# Editing a minibinder against a fungal GCN5

The binder covered a patch of helices and adjoining loops on the histone acetyltransferase GCN5 from Eurotiomycetidae. This surface mixed aromatic and aliphatic side chains with lysines, amides and an acidic residue. None of the designs was made or assayed, so all structures and effects on binding are computed predictions.

Target sequence: MDELARAPRHGPHFNELRRFLNQIQNHKQAWTFLSPVNKDEVPDYYNVITSPMDLSAMEQRLGQDSYTAPKDLVANLTLIFSNCRPYNDATTVYAKCANKLEKYMWSLIKEIPEWFDLLEE

Starting minibinder, 67 residues: PFELDDSLSPEENFERLRNLDLDSEEVTGETMRAIVSYLKERRAEAKAYFAENPDPESPSDILALFR

Computed backbone of the complex, before any changes:
Amino acid sequence: MDELARAPRHGPHFNELRRFLNQIQNHKQAWTFLSPVNKDEVPDYYNVITSPMDLSAMEQRLGQDSYTAPKDLVANLTLIFSNCRPYNDATTVYAKCANKLEKYMWSLIKEIPEWFDLLEE
Amino acid sequence: PFELDDSLSPEENFERLRNLDLDSEEVTGETMRAIVSYLKERRAEAKAYFAENPDPESPSDILALFR
């Protein structure tokens, strides 16, 4: 039964990427990135940030098999972090969370030999 | 670990949250999600409390939890 349930309804990296994304989502510094920025709370956000990204959008993309390789998922995480710089001062809690979560992301990748190409710039 | 206390008034919990060190070990990912949910559920009440009780050292960080 489990082998039939695991017949390819998702791409080859899905389980690996799901586990990785779950680790990011469960980190305490992930809270501000779990859902899209609320336009009613931050009216000008979407005027400044033209390529918004958040962890819920990434979860949807993962479920749709939009990530064909780990680098594509990591690029979206990097987009979340880089979006903090033009909008948020470095002293804000948002920028601090982004920096801490990004360090955590790299610490996870360092434990995945198959992803070591991402450690090269 | 930090927990919100339903036996306390919302204002008492808001003050406990203002005094909470978010970098401490008692704050986990689960803790943060509960805090955000609690404040969003009580958005108007919490915003009124923090406006009436300003603290120059912390108030902007607490309001950040609403976005």

At each step, a script edited the working design, which was the best binder so far, and the variant was compared with it. Edits were carried forward only where stated. Edited positions always belong to the binder.

## 1. L22Q + R33Y

L22Q + R33Y was predicted to destabilize the complex. Leu22, in a binder loop, had made a backbone hydrogen bond to target Lys28, while Arg33, in helix 2, had rested against target Leu34. The variant could not be placed reliably, and neither edit could be blamed alone.

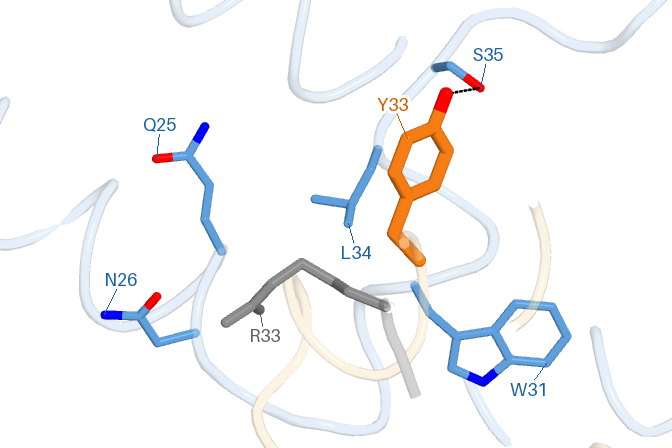
R33Y near target Asn26, Trp31 and Leu34, with the old side chain in gray, the new one in orange and target residues in blue. In every panel, a dashed line is a polar contact in that particular model; the description keeps to bonds found in a majority of the models.

## 2. R67H

R67H, at the binder's C-terminus, was also predicted to destabilize the complex. Arg67 had lain against target Val37, Val42 and Tyr94, with a main-chain hydrogen bond to target Asn38. No dependable pose emerged for histidine, which is shorter, mostly uncharged and perhaps unable to span that site.

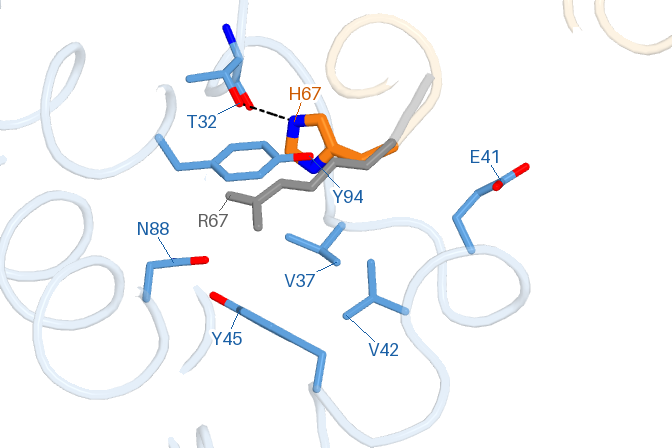
R67H among target Val37, Val42, Asn88 and Tyr94.

## 3. D23T

The loop edit D23T left predicted stability about unchanged and was not kept. Threonine preserved the backbone hydrogen bond to target Lys28 but gave up the aspartate's salt bridge with target Lys100. Binder Arg67 also lost contact with target Val37. The salt bridge apparently added little in this setting.

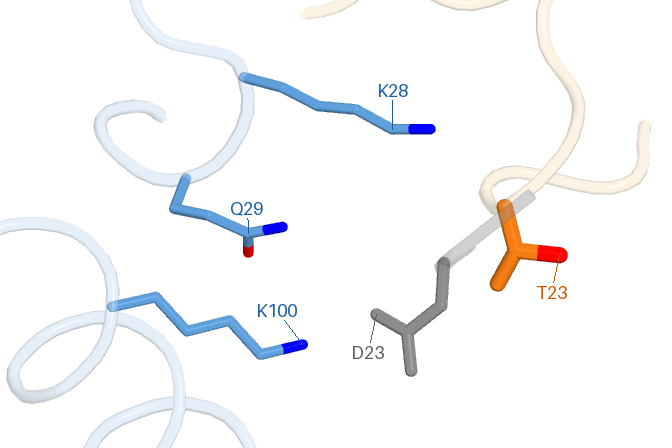
D23T beside target Lys28, Gln29 and Lys100.

## 4. T28S + M32G

Together, T28S + M32G were predicted to destabilize the complex greatly. Binder Thr28, in a loop, had only grazed target Lys28, whereas Met32 in helix 2 had packed against target Trp31. Glycine removes that side chain and tends to weaken helices, making it the likelier cause, but the edits were not separated and the pose was uncertain.

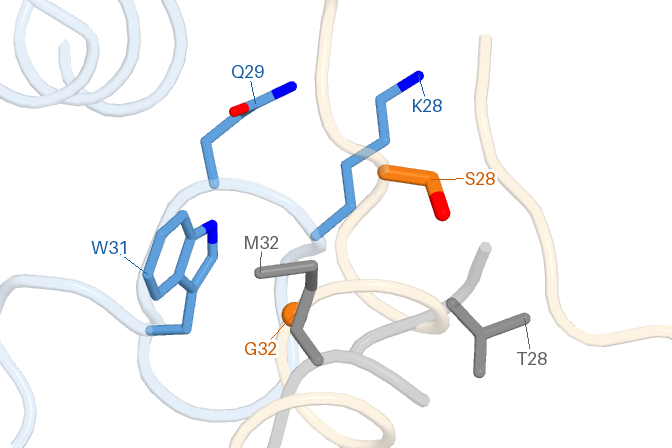
T28S + M32G near target Lys28, Gln29 and Trp31.

## 5. R33S

A large predicted destabilization followed R33S in helix 2, and no reliable binding mode was found. Arginine's long aliphatic stem can bury nonpolar surface, and serine was probably too short to replace it against target Leu34.

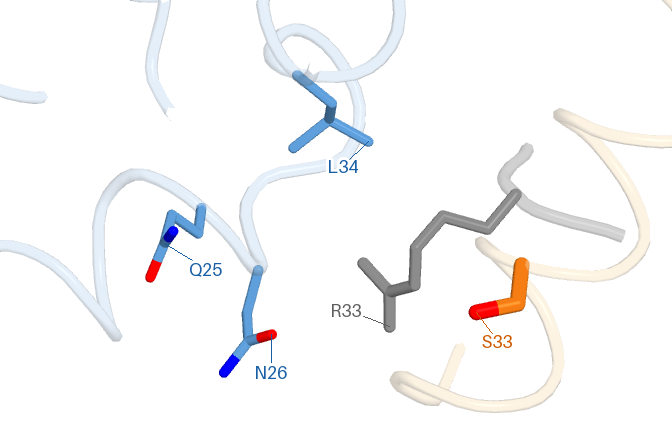
R33S, overlaid on the earlier design's pose, near target Gln25, Asn26 and Leu34.

## 6. L65E

L65E, in helix 3, was predicted to destabilize the complex. Leucine had packed against target Trp31, while the glutamate variant had no well-defined placement. A carboxylate is costly to remove from water and probably suited the indole ring poorly.

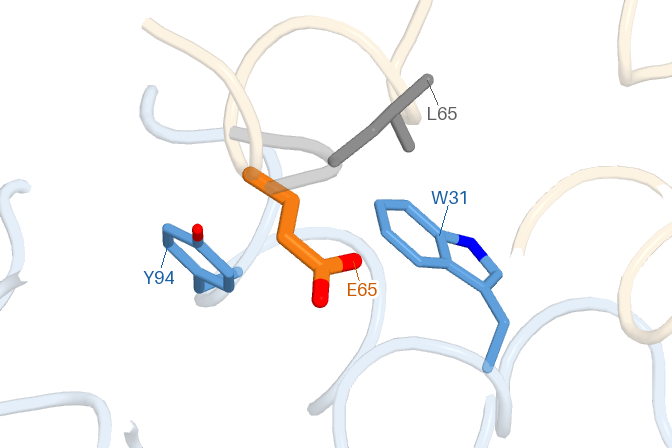
L65E near target Trp31 and Tyr94.

## 7. L65I

L65I was predicted to stabilize the complex and entered the working design. Like leucine, isoleucine lay against target Trp31. Elsewhere, binder Arg33 gained a hydrogen bond to target Asn26, and binder Arg43 stopped packing against target Glu41. The different branching may have fitted the ring better while keeping the contact hydrophobic.

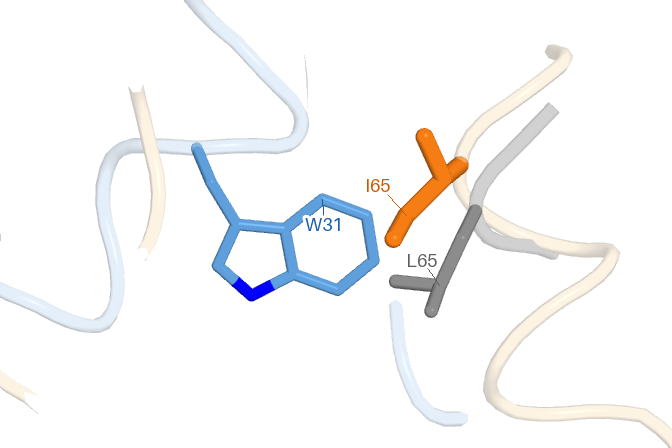
L65I beside target Trp31.

## 8. F66G + R67L

F66G + R67L was predicted to destabilize the complex severely. Phe66, in helix 3, had only brushed target Asn38 and Glu41. Arg67 had by then added a hydrogen bond with target Asn88 to its earlier contacts, a bond that leucine's side chain cannot make. The variant's pose was unresolved, and glycine may also have loosened the helix end.

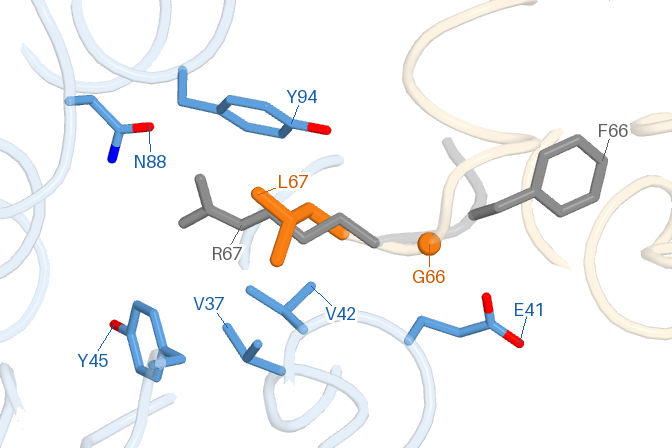
F66G + R67L near target Val37, Glu41, Val42, Asn88 and Tyr94.

## 9. D23T

Applied to the design carrying Ile65, D23T was predicted to destabilize the complex. Both aspartate and threonine made the backbone hydrogen bond to target Lys28. Binder Arg33 moved its hydrogen bond from the side chain of target Asn26 to that residue's backbone. These small differences did not clearly explain the result.

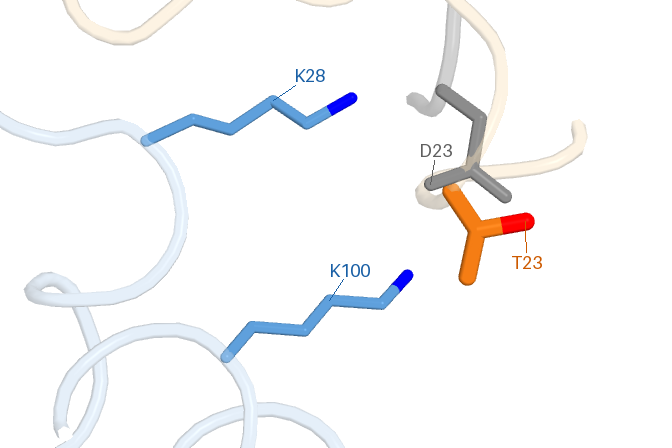
D23T near target Lys28 and Lys100.

## 10. V27H + R42H

V27H + R42H was predicted to stabilize the complex, and both edits were carried forward. Val27, in the binder loop, had packed against target Lys28 and made a backbone hydrogen bond to it, whereas His27 hardly reached it. Position 42, in helix 2, had no persistent target contact before or after.

The loop's contacts rearranged. Binder Leu22, Asp23 and Ser24 lost their backbone hydrogen bonds to target Lys28. Instead, binder Glu25 packed against that lysine and formed a salt bridge with it, and Leu22 met target Trp31. The predicted gain plausibly came from this new arrangement, though it could not be assigned to either edit.

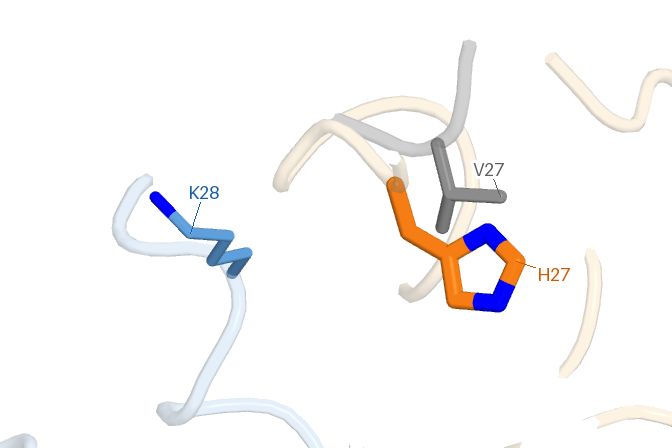
V27H beside target Lys28.

## 11. S24T + K47N

For S24T + K47N, the prediction was a strongly destabilized complex. Ser24, in the loop, had made only marginal contact with target Lys28, while Lys47 in helix 2 had formed a salt bridge with target Glu41. Neutral asparagine cannot keep that pairing, but with no trustworthy pose, an effect of threonine on the loop remained possible too.

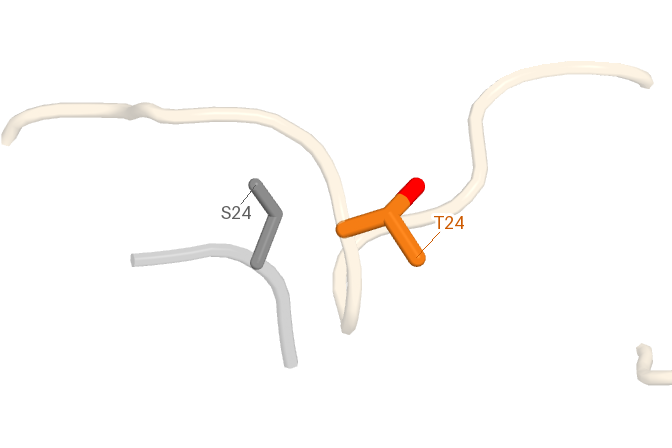
S24T overlaid on the earlier design's pose, with no target residue near enough to be drawn.

## 12. F66N + R67L

F66N + R67L was predicted to destabilize the complex greatly, leaving no convincing pose. It replaced the peripheral Phe66 and the arginine that engaged target Asn38, Val42, Asn88 and Tyr94. The resemblance to step 8 pointed toward the shared R67L, although both variants also lacked the phenylalanine.

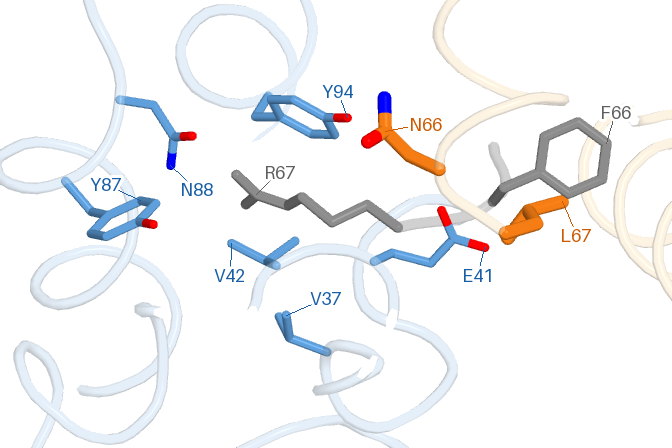
F66N + R67L, overlaid on the earlier design's pose, near target Val42, Tyr87, Asn88 and Tyr94.

## 13. L22I + R67F

Substantial destabilization was predicted for L22I + R67F. Ile22 kept the loop's contact with target Trp31, and binder Asp61 gained one with target Val93. Phe67 still packed against target Val42 and Tyr94 but lacked the hydrogen bonds to target Asn38 and Asn88. This suggested that packing alone was insufficient at the terminus, though L22I may have contributed.

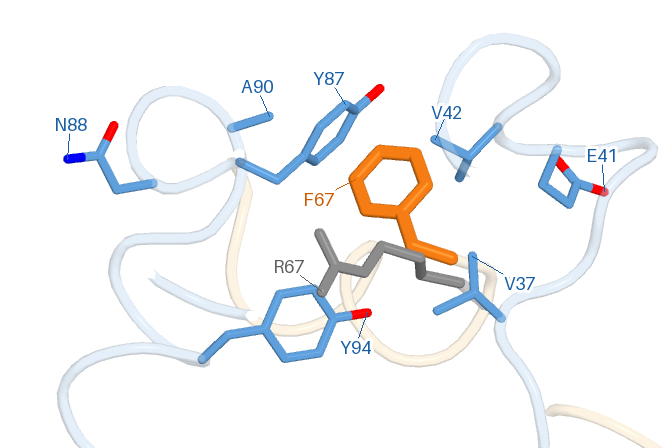
R67F among target Val42, Tyr87, Asn88 and Tyr94.

## 14. R67K

R67K was predicted to destabilize the complex greatly, despite conserving the charge. Lysine retained the main-chain bond to target Asn38 and the packing on target Val42 and Tyr94, and binder Asp61 gained contact with target Val93. The hydrogen bond to target Asn88 disappeared. The site therefore seemed to favor the reach and flat, hydrogen-bonding guanidinium group of arginine over positive charge as such.

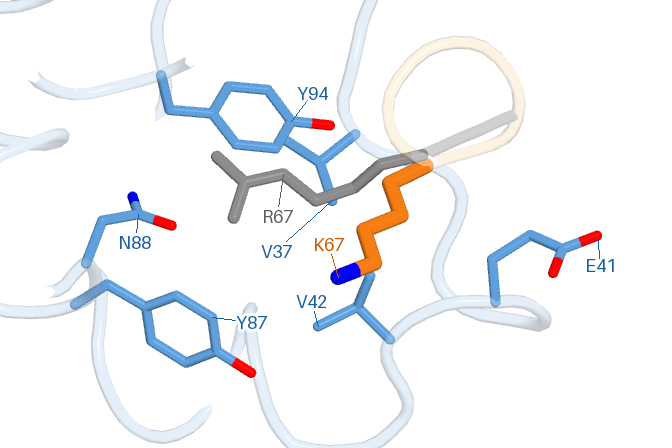
R67K near target Val42, Asn88 and Tyr94.

## 15. F66H + R67W

With F66H + R67W, the complex was predicted to be far less stable. Histidine replaced a side chain at the interface edge, and tryptophan replaced the arginine reaching target Asn88. A rigid, bulky indole may not have fitted by target Val42 and Tyr94, but the pose was too uncertain to tell, and the edits were not separated.

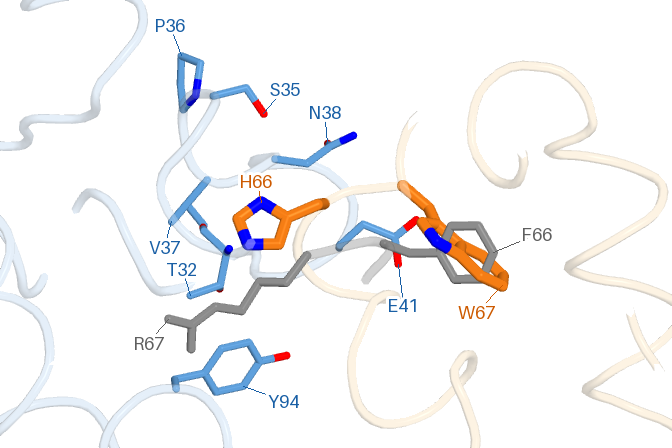
F66H + R67W, overlaid on the earlier design's pose, near target Val37, Asn38, Glu41 and Tyr94.

## 16. D23T

In the design carrying His27 and His42, D23T was predicted to stabilize the complex and was kept. Asp23 had packed against target Lys96 and formed a salt bridge with target Lys100. Thr23 kept the Lys96 contact, added one with target Val93, and made backbone hydrogen bonds with target Gln29 and Lys100.

Binder Leu22 gained a backbone hydrogen bond to target Trp31, and both it and binder Asp61 now touched target Val93. Binder Ala64 lost its backbone bond to target Tyr94. Threonine's small, partly nonpolar side chain probably let the rearranged loop settle closer, an opportunity apparently absent in steps 3 and 9.

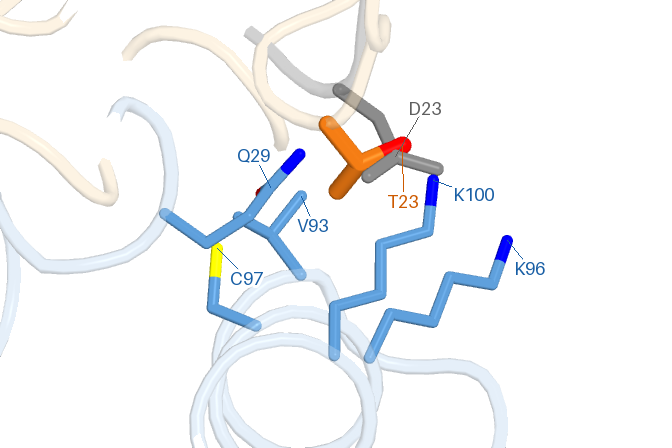
D23T near target Gln29, Val93, Lys96 and Lys100.

## 17. R67F

On its own, R67F was predicted to destabilize the complex severely. Phenylalanine made a backbone hydrogen bond to target Asn38 and packed against target Glu41, but lost arginine's contacts with target Val42, Asn88 and Tyr94. Binder Lys40 gained a hydrogen bond to target Ser35, and binder Phe66 met target Trp31.

Meanwhile, binder Leu22 lost its bond to target Trp31 and its contact with target Val93, and binder Arg33 lost its bond to the backbone of target Gln25. Such distant changes suggested that Arg67 helped position the whole binder.

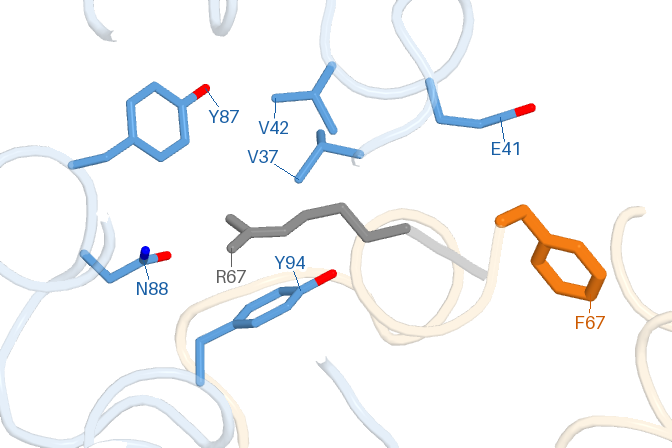
R67F near target Glu41, Val42, Asn88 and Tyr94.

## 18. K47R + R67N

K47R + R67N was predicted to destabilize the complex. Arg47 preserved the salt bridge with target Glu41. Asn67 kept the contacts with target Asn38, Val42 and Tyr94, but its side chain hydrogen-bonded to Tyr94 rather than target Asn88.

Binder Ala64 regained its backbone bond to target Tyr94 while leaving target Val93, and binder Arg33 lost its bond to target Gln25. The bonds to Tyr94 may have made the predicted loss milder than with R67K, although the background differed and K47R was not isolated.

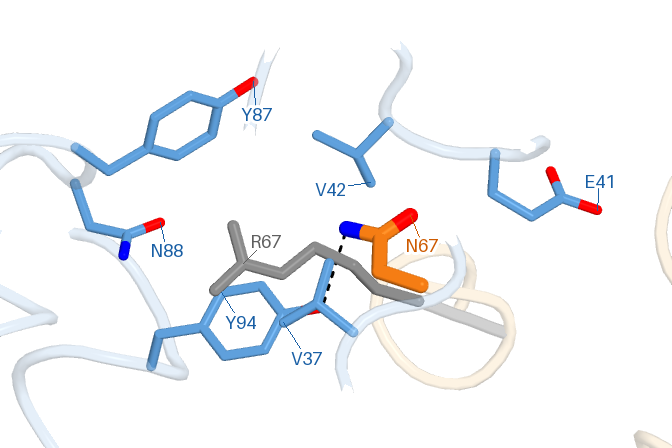
R67N near target Val42, Asn88 and Tyr94.

## 19. M32I + I65S

M32I + I65S was predicted to destabilize the complex greatly. Both binder positions had packed against target Trp31. Ile32 still did so and also reached target Lys28, but Ser65 scarcely met the ring.

Binder Leu22 lost its bond to target Trp31 and its contact with target Val93, and binder Glu25 stopped packing against target Lys28. New backbone hydrogen bonds, from binder Glu25 and His27 to target Lys28 and from binder Ala64 to target Tyr94, apparently did not compensate. Reduced hydrophobic cover at position 65 was a plausible cause, consistent with step 6, but M32I could have shared responsibility.

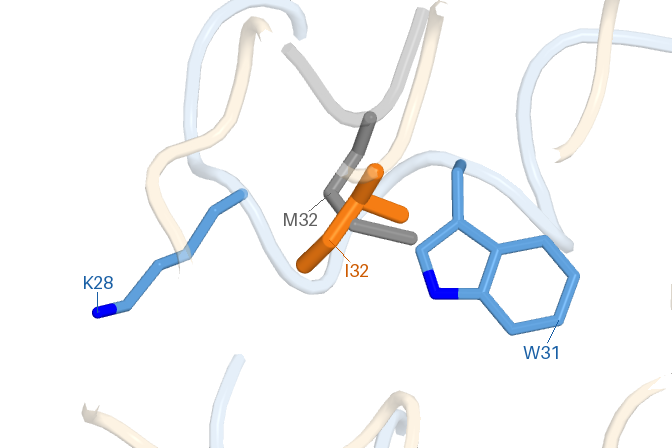
M32I near target Lys28 and Trp31.

## The best design and what the target favored

The best design came from step 16 and carried D23T + V27H + R42H + L65I. Its interface was modelled with confidence, and its complex was predicted to be far more stable than that of the starting binder.

Final sequence: PFELDDSLSPEENFERLRNLDLTSEEHTGETMRAIVSYLKEHRAEAKAYFAENPDPESPSDILAIFR

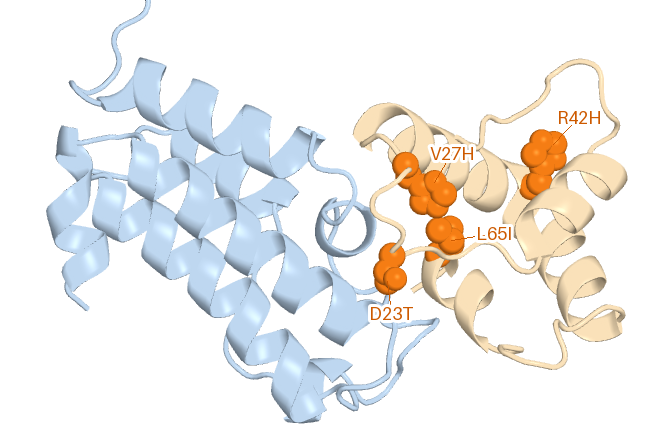
The final complex, with the target in pale blue, the binder in pale orange and side chains that differ from the start as orange spheres.

The predictions favored hydrophobic cover for target Trp31, supplied by binder Leu22, Met32, Val36 and Ile65. Isoleucine outperformed leucine at position 65. Beside this cluster, binder Leu22, Thr23, Asp61 and Ala64 covered target Val93. Threonine at position 23 was favored only after the loop had rearranged.

They also favored long, charged side chains around that core. Binder Arg67 lay against target Val42 and Tyr94 and hydrogen-bonded to target Asn38 and Asn88, and every variant replacing it fared worse. Binder Arg33 combined packing on target Leu34 with hydrogen bonds to target Gln25 and Asn26. Binder Glu25 paired with target Lys28 and Lys100, and binder Arg43 and Lys47 with target Glu41, though these salt bridges were never tested by single edits.

The predictions argued against replacing Arg67, even with lysine, against shortening Arg33 to serine, and against placing an acid at position 65. Less directly, since the evidence came from paired edits, they disfavored small side chains facing target Trp31 and loss of the positive charge at binder position 47.